Designing a minibinder for zinc finger BED domain-containing protein 4

Leucines, valines and aromatic rings lie among charged side chains on this largely helical site, so a binder faces the problem of covering greasy surface while accommodating polar groups close by. The target is zinc finger BED domain-containing protein 4 from Clupeocephala, possibly a single domain of it.

Target sequence: MVRDALKVMKATLDKVKGMVEFFHKSTRATEKLKSTQRQMDMPELRLKQDCATRWNSTLYMLKRVLESKDAIISTLALINAHIDALDQEEWEALQETCTVLELFEQVTVEISSERYI

The starting binder has 87 residues in three helices: SSKKKAEKLLRRLMRKIEKLLKKFLKIIRKNPKKRKIMRSKLVFIFEQLDEFLEFALDGDDDDEDIEEAADKIFNAVYKLIKIAASD

Co-folded model of the target and the binder:
């Protein structure tokens, strides 16, 4: 049961990584995402690739994806992209993972505050 | 389905970690004197978190390594809360 949950998490994160890579490799998809963000009155932000071996890089990728969720979903539908999409449950799990990683970031800030004041 | 059961379990685990971390933050904000004692224990947790995410995102995974890393994170956070709540 725990092993199955971790496999679902890995599969979901692999989907997110693939989706981010798809946008980064496609000028058409990237420009359409920016157009969709503009139409939805959202910030025109690029998706971030996970390039590090640190959990904070994963956090920032997930935050950007969640910020852009509606624009991503609309863009992928509009361009008929043939990539694995996240279902509703996967999106919810992604949000919960991001919330946990944000709390780890807050812990880091709180514990380290003496060093930077 | 089997996938849906696993997704429900994952969400339950994430909510449990979230609750533990929120409790820890409340305690450490009230007790800044305990921050130094906890720093080395947090280094261990962050190393396990990095390892867990590396296995989850980039590795040829051993499922047992991923599960072990997650268990270490759970146990370490729980112990931190006990220490932070003690006098």
């Amino acid at each position: 049961m725990v092993r199955d949950a971790l496999k679902v998490m890995k599969a979901t994160l692999d989907k997110v990584k693939g989706m981010v890579e798809f946008f980064h490799k496609s000028t058409r998809a990237t420009e359409k995402l920016k157009s969709t963000q503009r139409q939805m009155d959202m910030p025109e932000l690029r998706l971030k690739q996970d390039c590090a071996t640190r959990w904070n890089s994963t956090l920032y990728m997930l935050k950007r994806v969640l910020e852009s969720k509606d624009a991503i979903i609309s863009t992928l539908a509009l361009i008929n992209a043939h990539i694995d999409a996240l279902d509703q449950e996967e999106w919810e799990a992604l949000q919960e993972t991001c919330t946990v990683l944000e709390l780890f970031e807050q812990v880091t800030v709180e514990i380290s505050s003496e060093r930077y004041i | 389905s089997s996938k849906k059961k696993a997704e429900k379990l994952l969400r339950r685990l994430m909510r449990k970690i979230e609750k533990l971390l929120k409790k820890f933050l409340k305690i450490i904000r009230k007790n800044p004197k305990k921050r130094k004692i906890m720093r080395s224990k947090l280094v261990f947790i962050f190393e396990q978190l990095d390892e867990f995410l590396e296995f989850a995102l980039d590795g040829d995974d051993d499922d047992e390594d991923i599960e072990e890393a997650a268990d270490k994170i759970f146990n370490a956070v729980y112990k931190l809360i006990k220490i932070a709540a003690s006098d």

All structures and binding effects here are computed, not measured. Each round mutates the parent, the best binder so far.

Round 1 makes L21V/L49V. In helix 1, L21 rests on target L103 and F104; in helix 2, L49 meets target W55, L101 and F104. The pair is predicted to impair binding severely, and no reliable pose emerges. Shortening both leucines may leave too little cover over target F104, though neither can be blamed alone.

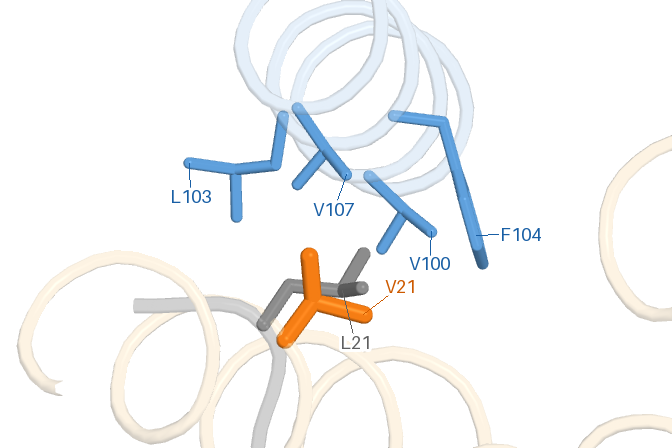
L21V, with the old side chain gray, the new one orange, and target V100, L103, F104 and V107 blue. Dashes in these pictures mark polar contacts in a single prediction; only those that persist from model to model count as bonds in the text.

Round 2 tries L10I/L25E/D50S/A56F. L10 contacts target A5, V8 and M9, L25 lies on target Q106 and V107, and A56 grazes target K10, L13 and D14. Binder D50 sits against target R54 and W55, hydrogen bonding to the latter's backbone. This variant is predicted to bind far worse and cannot be placed with confidence. Lost packing and a disturbed hydrogen bond are both plausible causes.

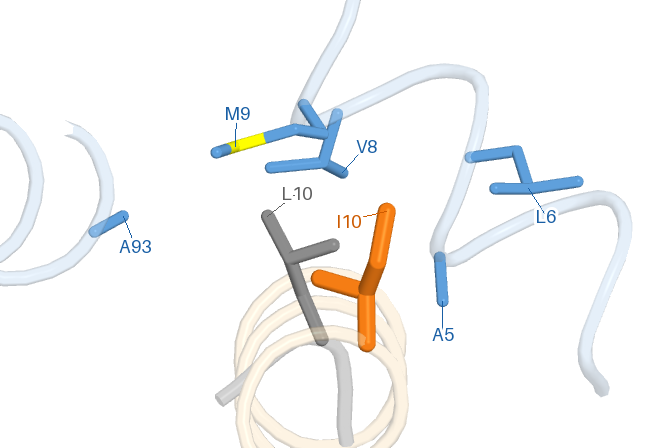
L10I among target A5, V8 and M9.

Round 3 combines L25E/F46Y/D50E/E64N. L25 and D50 have the contacts just described, F46 leans on target W55, F104 and T108, and E64 in helix 3 has no lasting partner. The set is computed to be strongly unfavorable. With no trustworthy pose, one can only suspect the charge introduced near target V107 or the longer acid at binder position 50.

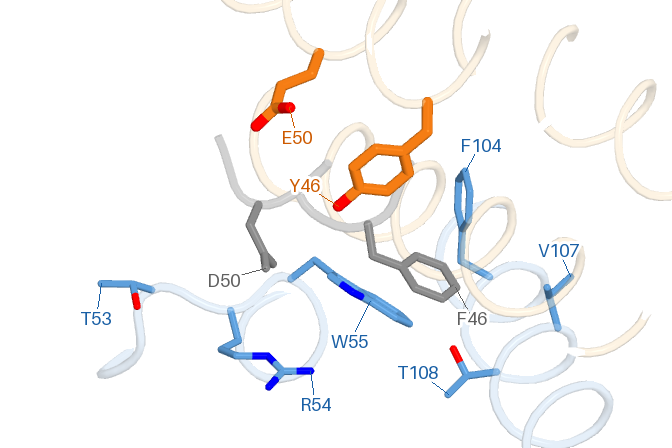
F46Y/D50E laid onto the parent's pose, near target R54, W55, F104 and T108.

Round 4 makes only F24W, at a helix 1 ring touching target V107. It is predicted to impair binding. The tryptophan finds no steady contact, suggesting that the larger ring fits poorly, and binder E67 loses its distant salt bridge to target R3.

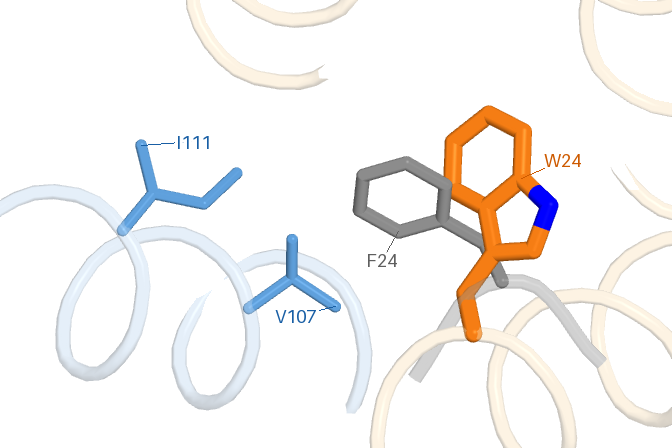
F24W beside target V107 and I111.

Round 5 brings L9F/L57N/E67Y/A70R. L9 touches target M1 and A5, L57 covers target L13 and T58, and E67 and A70 meet target L6, with E67 also pairing with target R3. The variant is predicted to bind worse. F9, Y67 and R70 all reach target V2, but N57 merely brushes target K17, which loses its salt bridge to binder D58. The new contacts apparently cannot repay the lost packing and charge pairs.

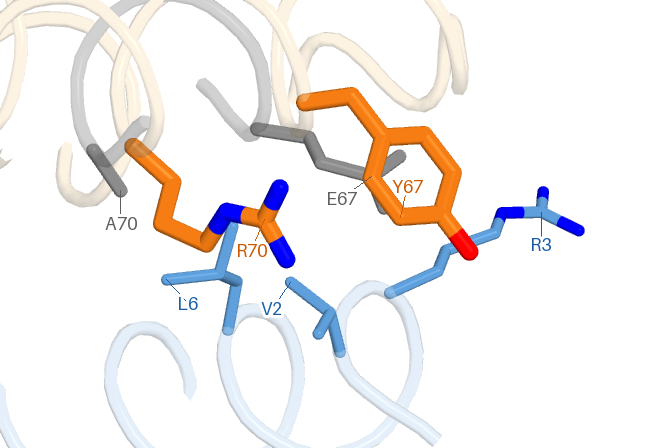
E67Y/A70R with target V2, R3 and L6.

Round 6 tests E18L/A56N. E18 lies against target T99 and L103, while A56 skims the patch around target L13. The change is computed to be unfavorable. L18 adds target V100, but N56 hardly reaches target K10, and neighboring binder L57 and D58 let go of target L13 and K17. A polar amide may unsettle this end of helix 2.

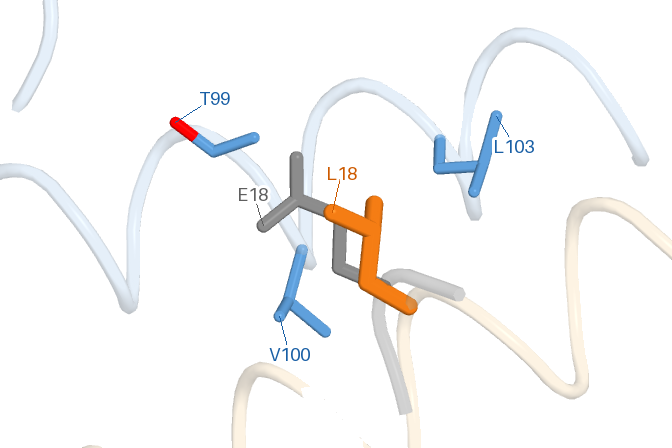
E18L near target T99, V100 and L103.

Round 7 makes L42F/A56I in helix 2, where L42 contacts target V107 and I111 and A56 is scarcely engaged. Together they are predicted to improve binding, and this becomes the parent. F42 keeps the leucine's partners, while I56 settles against target K10 and L13, with a backbone hydrogen bond to that lysine. Better filling by nonpolar side chains is the likely reason, though the credit cannot be divided.

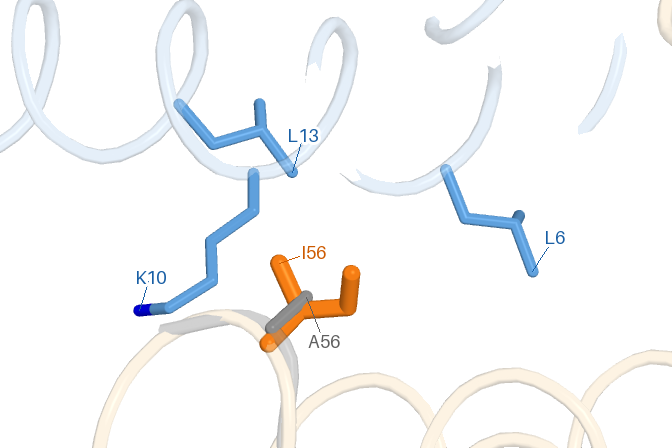
A56I with target L6, K10 and L13.

Round 8 introduces F46L, replacing a ring that now contacts target W55, F104, V107 and T108. The mutation is computed to be favorable and is carried forward. Leucine retains only target W55 and F104, but binder F24 and I28 gain contact with target I111. Some polar contacts disappear elsewhere, so the benefit may come from a smaller side chain letting the helices seat better.

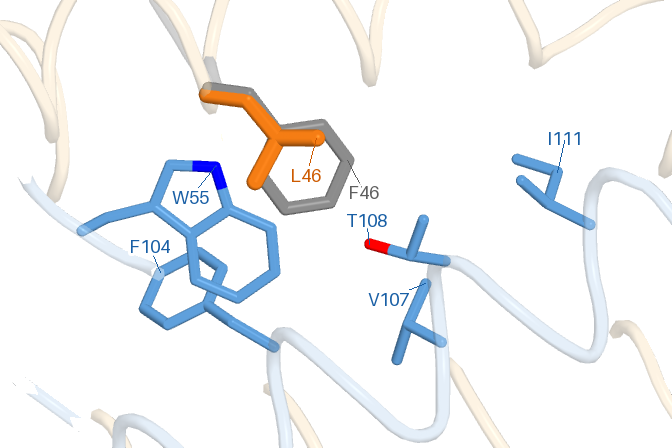
F46L among target W55, F104, V107, T108 and I111.

Round 9 tries D50I/I73M. Binder D50 still holds the backbone of target W55, and I73 in helix 3 just reaches target F104. The variant is predicted to bind much worse. I50 lies on target F104 instead, M73 has no stable contact, and the pose shifts. Isoleucine's side chain cannot accept the hydrogen bond, which may help set the binder's register.

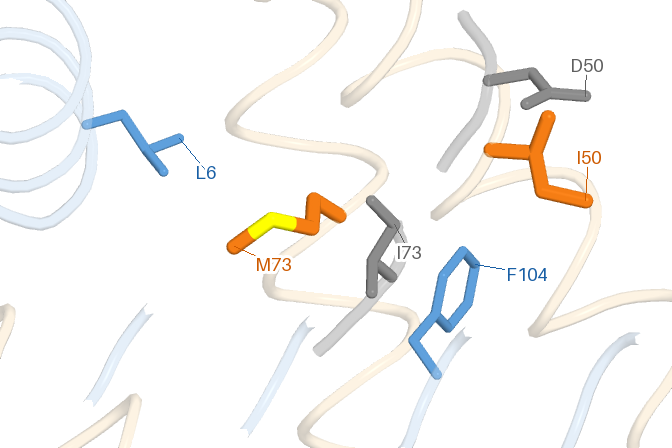
D50I/I73M near target L6 and F104, with the parent laid onto the new pose.

Round 10 combines L10A/R11H/P32S/L57V. L10 sits on target A5, V8 and M9, R11 pairs with target E89, E92 and E96, P32 touches target Y116, and L57 spans target L13, K17 and T58. Predicted binding is about unchanged, so the parent stays. A10 and V57 touch less, S32 keeps its partner, and H11 hydrogen bonds to target E96. The contacts do not explain why these losses cost so little.

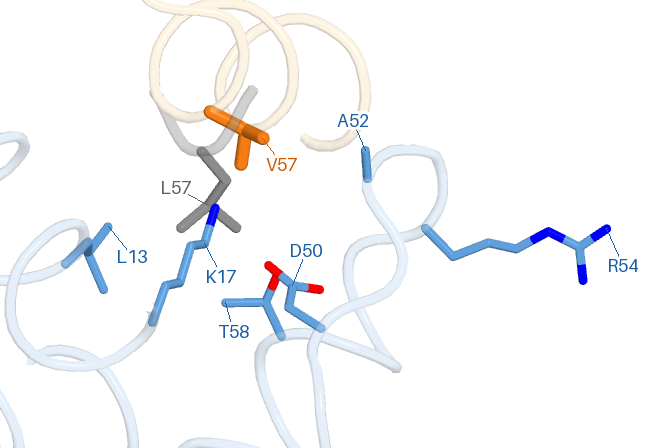
L57V near target L13, K17 and T58.

Round 11 makes R15F/K22I/L49A/D50S. R15 forms a salt bridge with target E96, K22 rests on target L103, and binder L49 and D50 both engage target W55. These mutations are predicted to impair binding greatly. I22 keeps its contact, but F15 and A49 disengage and S50 only grazes the tryptophan. Losing both packing and hydrogen bonding there probably matters most.

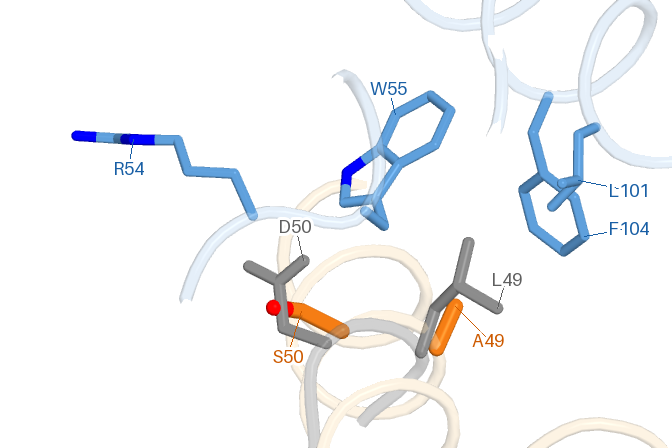
L49A/D50S facing target R54, W55, L101 and F104.

Round 12 tests K5P/L9V/L46Y/L49E. K5 has no regular partner, L9 meets target M1 and A5, and L46 and L49 cover target W55 and F104. The result is computed to be highly unfavorable. P5 and V9 change no contacts, and Y46 hydrogen bonds to target W55, but binder D50 loses its own bond. E49 puts a carboxylate against aromatic rings, where shedding water is probably costly.

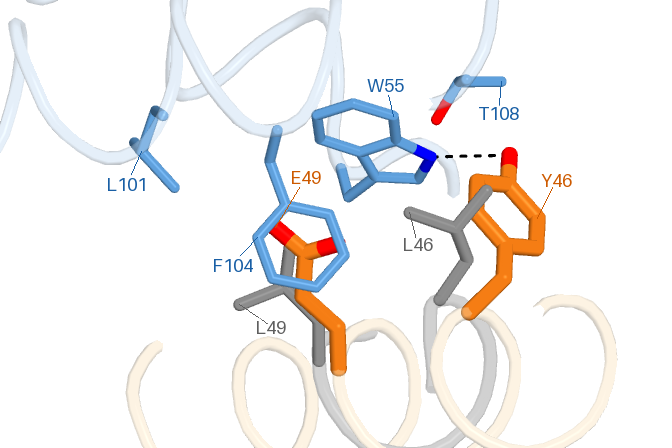
L46Y/L49E against target W55, L101, F104 and T108.

Round 13 alters helix 1 with L10F/R11P/M14Q/L25I. L10 lies by target V8, R11 pairs with the target's glutamates, M14 touches target E96, T97 and V100, and L25 meets target Q106, V107 and E110. The variant is predicted to bind worse. F10 trades target V8 for L6, Q14 hydrogen bonds to target T97, and I25 keeps its partners. P11 gives up the salt bridges and may also distort the helix.

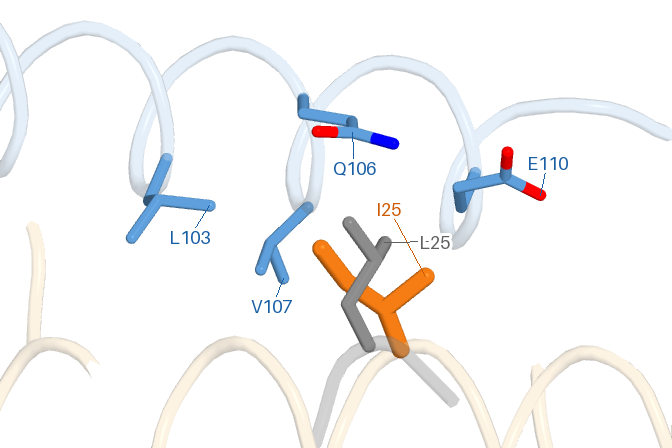
L25I beside target L103, Q106, V107 and E110.

Round 14 makes E64K/D65E, at helix 3 positions with no persistent target contact. The pair is computed to be roughly neutral and is not kept. Neither new side chain engages the target, consistent with a tolerant, exposed surface.

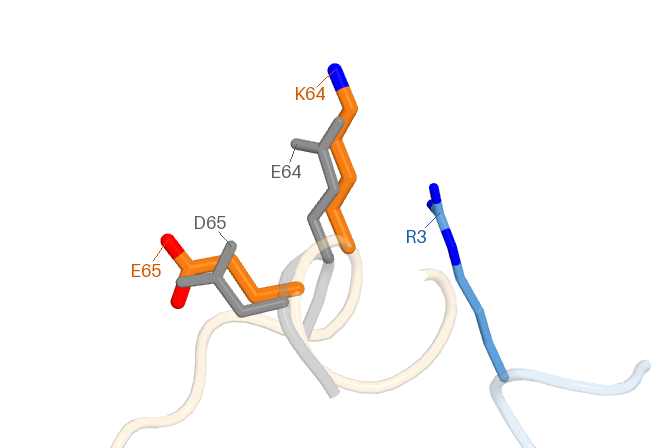
E64K/D65E with target R3.

Round 15 tries E18Y/L49V/E54H/D63E. E18 contacts target T99 and L103, L49 spans target W55, L101 and F104, E54 leans on target R54, and D63 pairs with target K7. The variant is predicted to bind about as well as the parent, which stays. Y18 and E63 preserve their contacts, H54 loosens, and V49 keeps only target F104. Valine is thus tolerable here, hinting that round 1 suffered from L21V or from the combination.

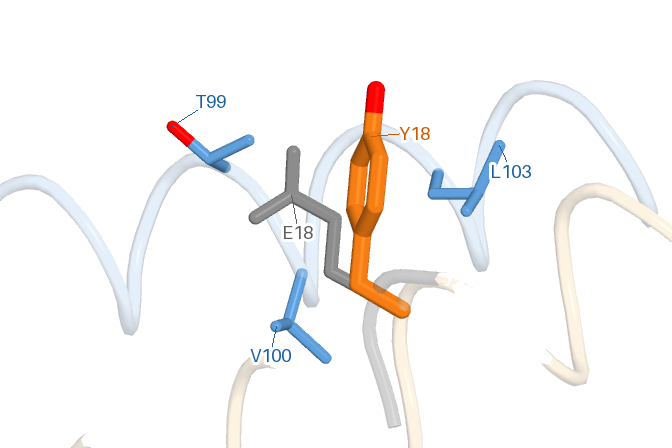
E18Y near target T99, V100 and L103.

Round 16 brings M14L/L57F/E64K/I66M. M14 touches target E96, T97 and V100, L57 covers target L13, K17 and T58, E64 is free, and I66 rests on target L6. The set is predicted to improve binding and is kept. F57 extends its reach to the target's loop residues D50 and A52, L14 retains only target E96, K64 brushes target R3, and M66 stays on target L6. The broader ring is an attractive explanation, but it is never tested alone.

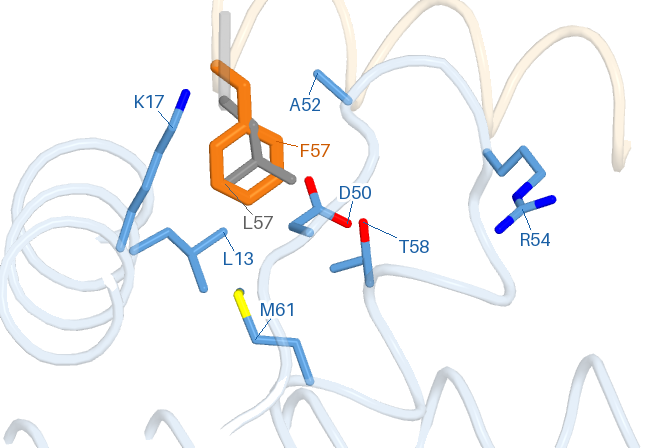
L57F among target L13, K17, D50, A52 and T58.

The best design carries M14L/L42F/F46L/A56I/L57F/E64K/I66M and is predicted to bind far better than the start, with a confidently modelled interface: SSKKKAEKLLRRLLRKIEKLLKKFLKIIRKNPKKRKIMRSKFVFILEQLDEFLEFIFDGDDDDKDMEEAADKIFNAVYKLIKIAASD

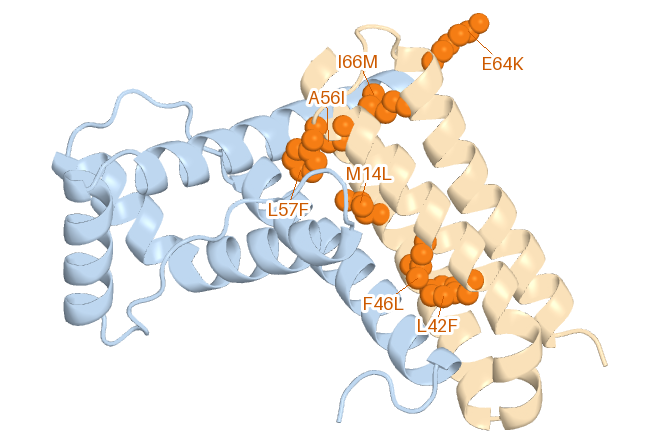
The final complex, with the target pale blue, the binder pale orange and the mutated side chains as orange spheres.

The predictions favor a nonpolar face, built from binder positions 21, 24, 25, 42, 46 and 49, over target W55, F104, V107 and I111. Fit counts for more than size: leucine is preferred to phenylalanine at 46, and phenylalanine to tryptophan at 24. Near target L13 they favor substantial hydrophobic residues, isoleucine at 56 and phenylalanine at 57, although these, like phenylalanine at 42, arrive with other mutations.

They also favor keeping aspartate at binder position 50 against the backbone of target W55, since every variant replacing it, always alongside other changes, is predicted to bind far worse. Binder positions 64 and 65 look permissive. On the evidence of combined mutations, the things to avoid are acids at 25 or 49, asparagine at 56 or 57, proline in helix 1, and shortening 21 and 49 together.